# A nanobody against an archaeal HTH domain

The surface covered by this nanobody is built from two helices, a short piece of strand and the neighbouring loops, and it mixes charged side chains with hydrophobic ones and exposed backbone. It belongs to an HTH domain-containing protein from a Candidatus Aenigmatarchaeota archaeon. All structures and binding effects described here were computed, and none was measured.

Target sequence: MKNNFRERILELLKSRPDGLTILDISIQLRANRNTITKYIYELSGAGVINQRRIGVAKLCSLSKYARRDK

Starting nanobody, numbered sequentially along its chain: QVQLQESGGGLVQAGGSLRLSCAASGRTSSIKFIGWFRQAPGKEREFVATVIWNVSVVVYADFVKGRFTLSRDNAKNMVYLQMNSLKPEDTAVYYCGAQLSFSNVKNPSNVDYWGQGTQVTVSS

Structure prediction before any mutation:
Amino acid sequence: MKNNFRERILELLKSRPDGLTILDISIQLRANRNTITKYIYELSGAGVINQRRIGVAKLCSLSKYARRDK
Amino acid sequence: QVQLQESGGGLVQAGGSLRLSCAASGRTSSIKFIGWFRQAPGKEREFVATVIWNVSVVVYADFVKGRFTLSRDNAKNMVYLQMNSLKPEDTAVYYCGAQLSFSNVKNPSNVDYWGQGTQVTVSS
Repeated sequence: MKNNFRERILELLKSRPDGLTILDISIQLRANRNTITKYIYELSGAGVINQRRIGVAKLCSLSKYARRDK
Repeated sequence: QVQLQESGGGLVQAGGSLRLSCAASGRTSSIKFIGWFRQAPGKEREFVATVIWNVSVVVYADFVKGRFTLSRDNAKNMVYLQMNSLKPEDTAVYYCGAQLSFSNVKNPSNVDYWGQGTQVTVSS
């Protein structure tokens, strides 16, 4: 049970193609904001998720070439 | 300490299909991504598709455009690449690669272990 935040983040973002902020993700997963930030940064560096700026907010979404494995 | 063995390559007519397999063994718990790259003669090895080990999210190269599907069987430590609507430009040696870091998956320099490759040849 130790660390499945990567899976939980990706499942949430799959259901929200319009994107979520780190704060939104931390609230929905009931997780520490700093912990979510760490994994968002990791997944973004790998190219699995994208972050885009809309005004002052940064929205996280799956990379356009990432999709759920069948 | 990770061994990868590809299979399933061959000769196929344009428009045809092939299914590539990659068997992973050894210290597979260290793998973060496992997937496929390809290399045509005189070209650099290029990213095709990869999956996060133990998470069902796949990243595809732009040129794939839905023609290839990467899947896995965790019970057998197998990763598959179903290639449909094959074109002559898909001709290459296809390599299974395992990456132990969360670095950019599209960069072959970040791959830690390679298989020996399997030839795919698509005739017009």

In the starting model, the binder's F33 (CDR1) and its I52 and V59 (CDR2) gathered around target V48. Binder F102 in CDR3 lay against the target's helical R6 and E42, while backbone hydrogen bonds tied the nanobody to the target loops at G45–A46 and Y65–D69. Every swap below was made in the binder, on the best design so far, which I call the parent sequence.

## 1. I52T and F102G

Together, I52T and F102G were predicted to weaken binding severely. In the parent, CDR2's I52 had rested on target V48, and F102 had covered target R6 and E42. The variant could not be placed reliably. Both swaps removed hydrophobic surface, so either could have been responsible.

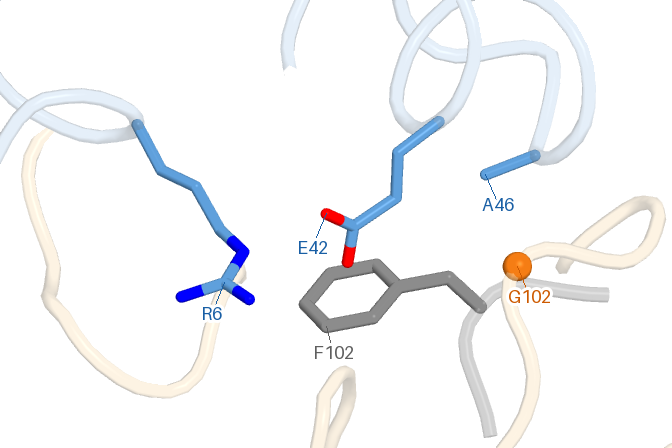
F102G beside target R6, E42 and A46, with the old side chain in gray, the new residue in orange and the target in blue. In every panel, a dashed line is a polar contact in that particular model; the text follows the consensus of the predictions, so the two can differ.

## 2. S56D and F102Y

The variant with S56D and F102Y was predicted to bind far better, and it became the parent. The nanobody shifted: Y102 kept target R6 and E42 and reached L43, while binder V57 gained target L62. In CDR2, S56 had been bonded to the backbone of target D69, whereas D56 only grazed K14. Several backbone bonds were lost, so improved packing may have outweighed them, though neither swap was tested alone.

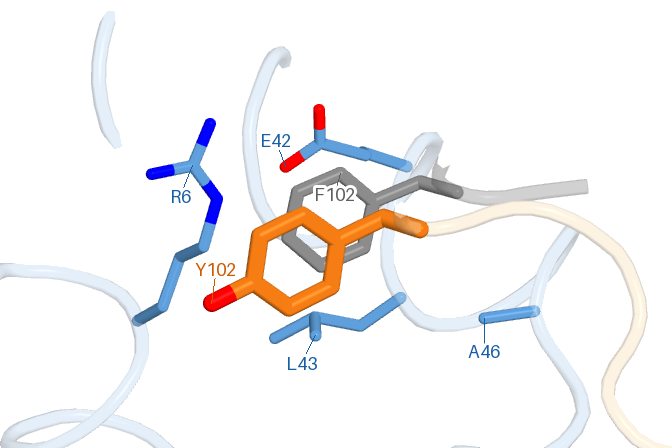
F102Y with target R6, E42, L43 and A46.

## 3. V55T and V57I

With V55T and V57I, both in CDR2, the predicted outlook was negative. T55 largely withdrew from target E7, where valine had sat snugly. I57 kept target K14 but lost L62, and binder Y102 let go of L43. The thinner packing probably explained the setback, and the parent stayed.

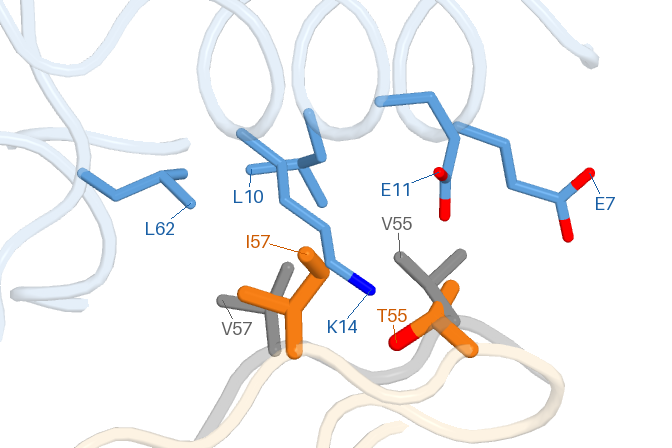
V57I and V55T with target E7, L10, E11, K14 and L62.

## 4. Y102H and N104Y

Combining Y102H and N104Y in CDR3 gave a much worse binder in the model. The pose moved, and H102 held target R6 and E42 but not L43. Y104 settled on target G47, where asparagine had merely skimmed G45 and A46. A smaller, more polar ring at 102 plausibly suited the site less well, but the bulk at 104 may also have mattered.

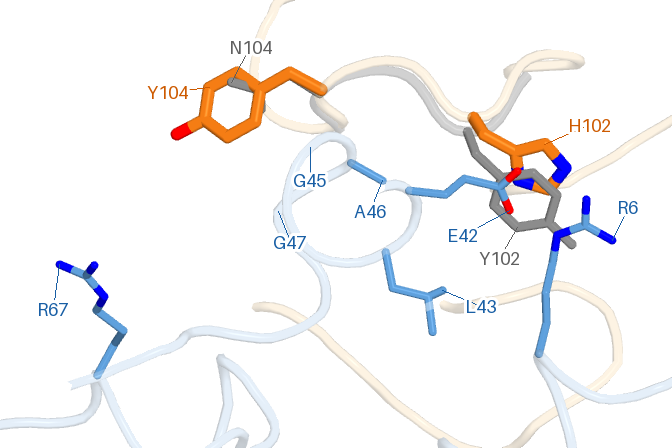
Y102H and N104Y with target R6, E42, L43 and G45–G47.

## 5. I52L and Y102N

The computed effect of I52L with Y102N was strongly unfavorable. I52 had touched target L10 and V48, and Y102 had spanned R6, E42 and L43; now no dependable complex emerged. I suspect the loss of the ring, although leucine's different branching could have contributed.

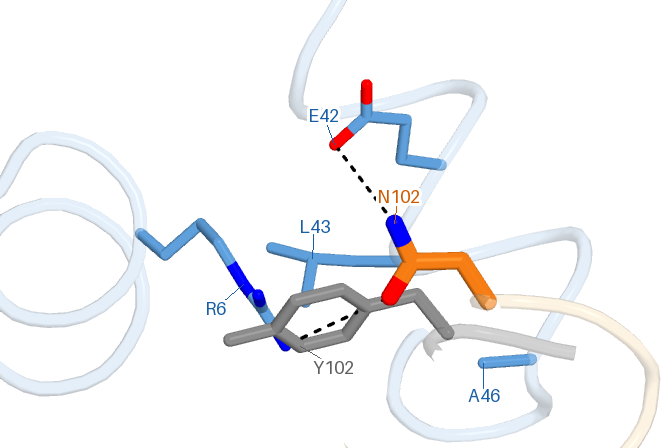
Y102N with target R6, E42, L43 and A46.

## 6. N104D

On its own, N104D was predicted to weaken binding. Both side chains only brushed target G45 and A46, so the contacts offered no explanation. Aspartate adds a charge and cannot donate a side-chain hydrogen bond, which might be a drawback near backbone carbonyls.

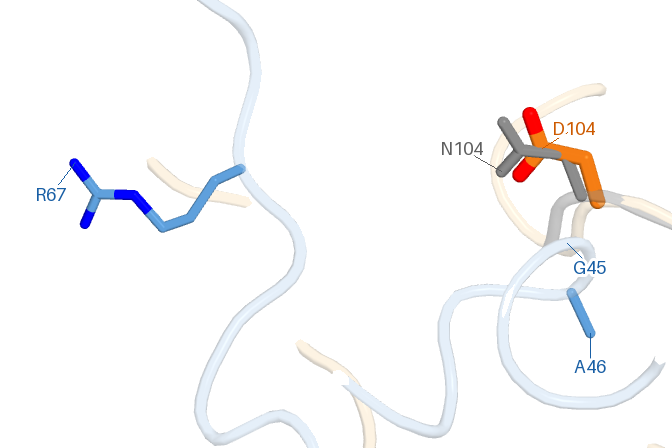
N104D with target G45, A46 and R67.

## 7. V55E and V105P

The V55E and V105P variant was expected to bind far worse than the parent, and it had no trustworthy pose. Glutamate put a negative charge where valine had contacted target E7. In CDR3, V105 had made a backbone hydrogen bond with target A46, and proline lacks an amide hydrogen. Either could have been enough.

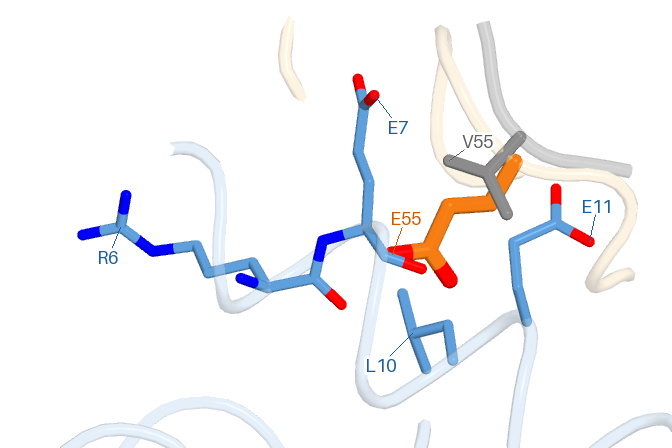
V55E, laid onto the earlier design's pose, with target R6, E7, L10 and E11.

## 8. V55K and K106Q

For V55K with K106Q, the modelled outlook was unfavorable. K55 kept valine's contact with target E7 and added a salt bridge. Q106, in CDR3, lay on target A66 and bonded to the R67 backbone, which lysine had scarcely reached. The contacts did not account for the decline, although exposed salt bridges often gain little over solvation by water.

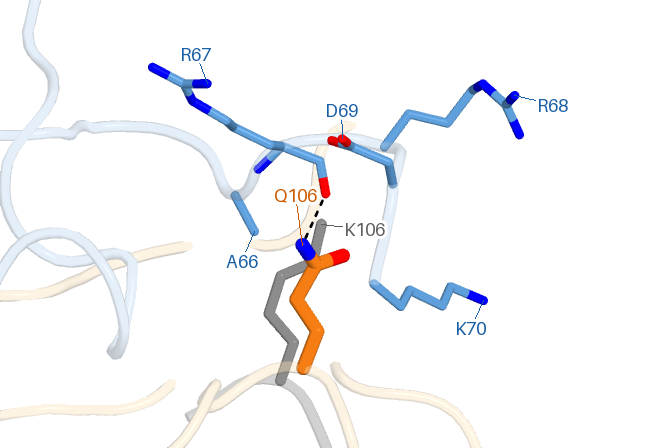
K106Q with target residues A66 through K70.

## 9. S103Y and K106N

S103Y with K106N came out as a roughly neutral change in predicted binding. In CDR3, Y103 stayed as marginal to target G45 and A46 as serine had been. N106 bonded to the backbone of target A66 and R67, and binder N104 to that of G45. These additions brought no net benefit, and the parent was kept.

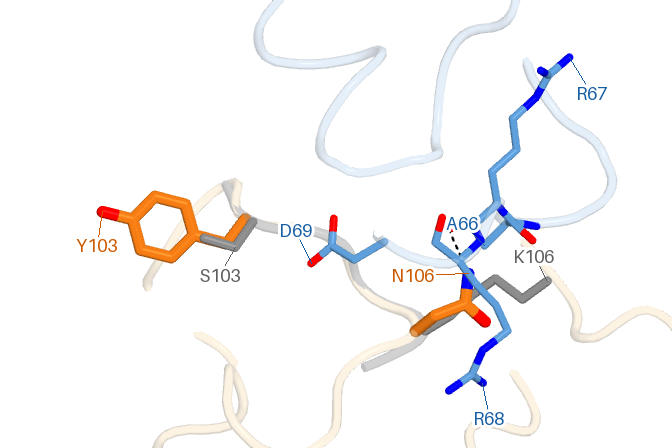
K106N and S103Y with target A66, R67, R68 and D69.

## 10. I52V

The model rated I52V as favorable for binding, and it was carried forward. Valine retained target L10 but gave up V48. Meanwhile, binder N54 found a hydrogen bond to target E7, and binder G66 one to Y65. Trimming a methyl group may have let CDR2 seat more comfortably while remaining hydrophobic.

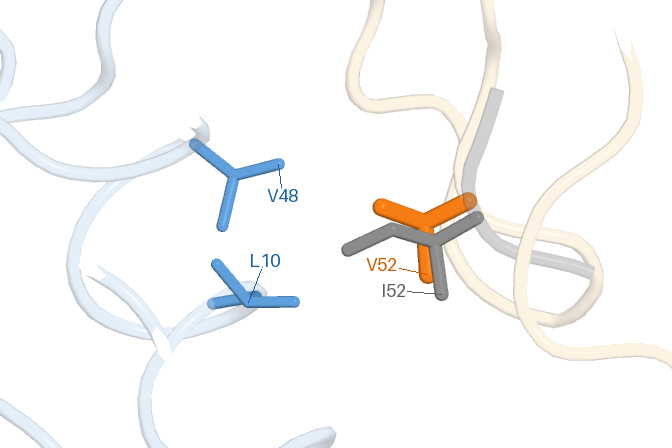
I52V with target L10 and V48.

## 11. D56N and Y102N

D56N and Y102N together were predicted to weaken binding greatly. N56 gained a hydrogen bond from its backbone to target K14, previously a glancing contact. N102 kept target E42 and bonded to the A46 backbone, but abandoned R6 and L43; binder N54 also lost its bond to E7. As in variant 5, the missing ring was the likelier cause.

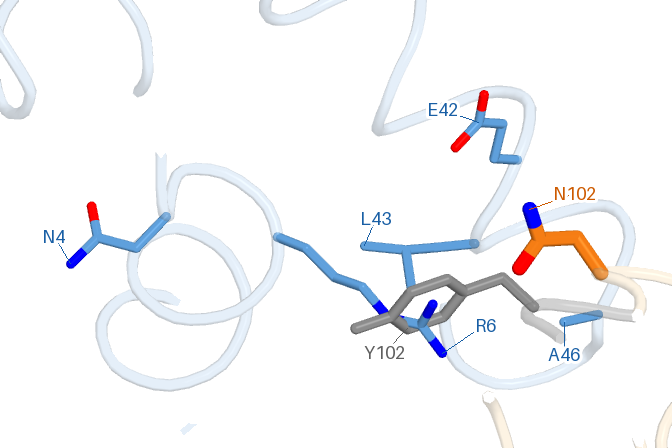
Y102N with target N4, R6, E42, L43 and A46.

## 12. K106N

With K106N alone, the variant was predicted to bind about as well as the parent, which was retained. In this parent, lysine already touched target A66 and bonded to the R67 backbone. Asparagine did the same, while binder G66 lost its bond to target Y65. Either polar side chain apparently served.

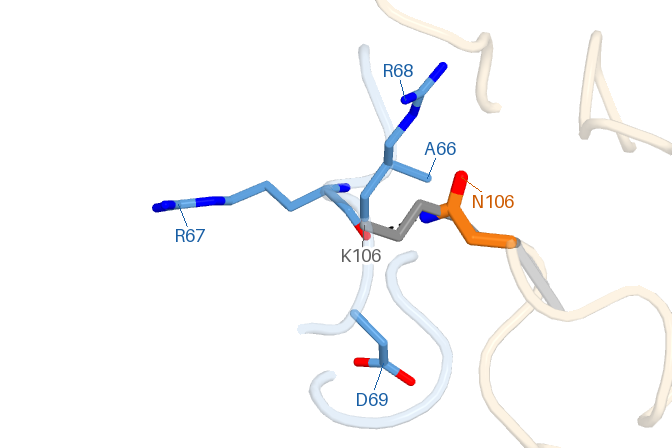
K106N with target A66, R67, R68 and D69.

## 13. V55I and V59S

The computed outlook for V55I with V59S was strongly negative. I55 preserved valine's contacts with target E7, L10 and E11. V59 had nestled among target V48, Y65 and A66, and serine traded all that for a hydrogen bond to the S63 backbone. That lost hydrophobic packing seemed the more probable cause.

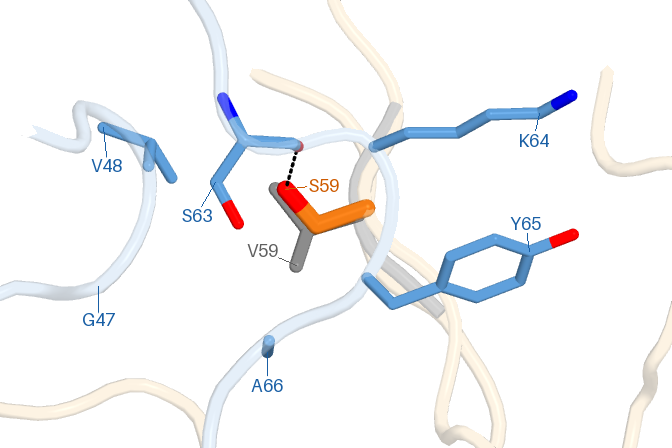
V59S with target G47, V48 and S63–A66.

## 14. Y102W and K106N

Y102W with K106N made a better binder by prediction, and both swaps entered the parent. The indole kept tyrosine's contacts with target R6, E42 and L43 and extended to E7 and L10. N106 added a bond to the target's A66 backbone, and binder N104 bonded to G45 and R67. Since K106N alone had been neutral on the same parent, tryptophan probably supplied the gain by covering more of both helices.

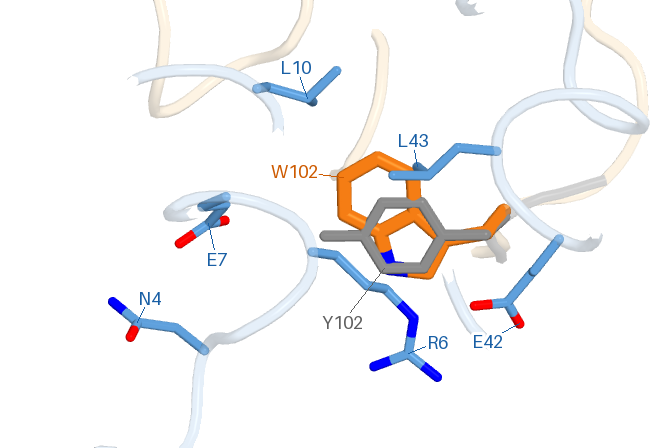
Y102W with target N4, R6, E7, L10, E42 and L43.

## 15. V105Y

The predicted effect of V105Y was unfavorable. Tyrosine kept valine's backbone bond with target A46, spread over A46, G47, V48 and A66, and bonded to the G47 backbone. However, binder V59 lost target V48, and N104 lost its bonds to G45 and R67. The ring seems to have crowded its neighbours, and the parent stood.

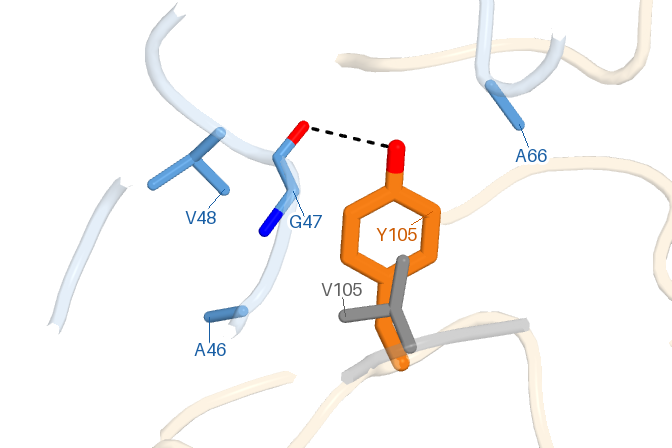
V105Y with target A46, G47, V48 and A66.

## 16. V59D and W102Y

V59D with W102Y was predicted to weaken binding sharply, leaving no credible pose. V59 had sat against target V48, K64 and A66, and W102 had bridged the helices. Tyrosine had been accommodated at 102 before, so a charge forced against V48 was the stronger suspect.

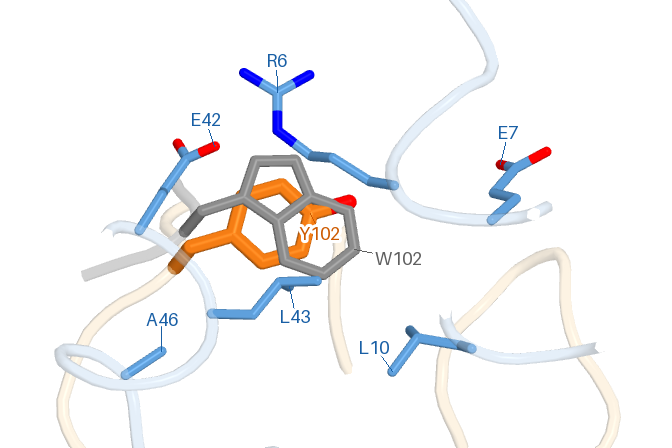
W102Y with target R6, E7, L10, E42, L43 and A46.

## What this target wants

The best design was variant 14, carrying I52V, S56D, F102W and K106N. It was predicted to bind far better than the start, with a confidently modelled interface.

Final sequence: QVQLQESGGGLVQAGGSLRLSCAASGRTSSIKFIGWFRQAPGKEREFVATVVWNVDVVVYADFVKGRFTLSRDNAKNMVYLQMNSLKPEDTAVYYCGAQLSWSNVNNPSNVDYWGQGTQVTVSS

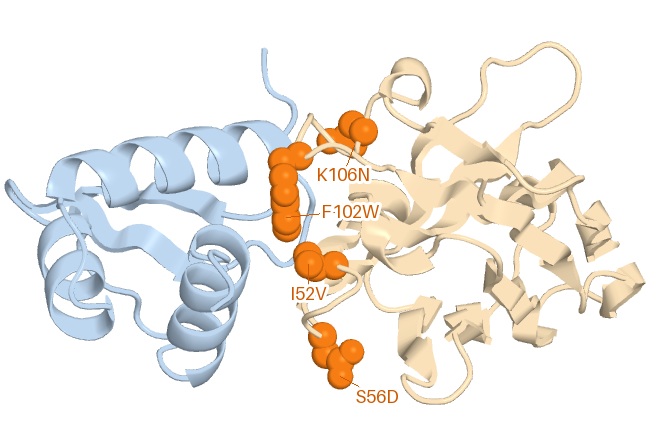
The final complex, with the target pale blue, the binder pale orange and the side chains that differ from the start as orange spheres.

Above all, the predictions favor a large aromatic at binder position 102, preferably tryptophan, lying across target R6, E7, L10, E42 and L43. They also favor compact hydrophobics in CDR2: V52 on target L10, V55 along E7–E11, V57 by K14 and L62, and V59 sharing target V48 with binder F33. Binder N54 adds a hydrogen bond to target E7.

The target's loops mostly offer backbone, met by the binder's main chain at Y60 and V105 and its side chains at N104 and N106, where lysine served comparably. The predictions argue against aspartate at 104 and tyrosine at 105. On the weaker evidence of paired swaps, they also discourage small residues at 102, polar or charged ones at 55 and 59, and proline at 105. Extra hydrogen bonds did not appear to make up for lost packing around target V48 or between the helices.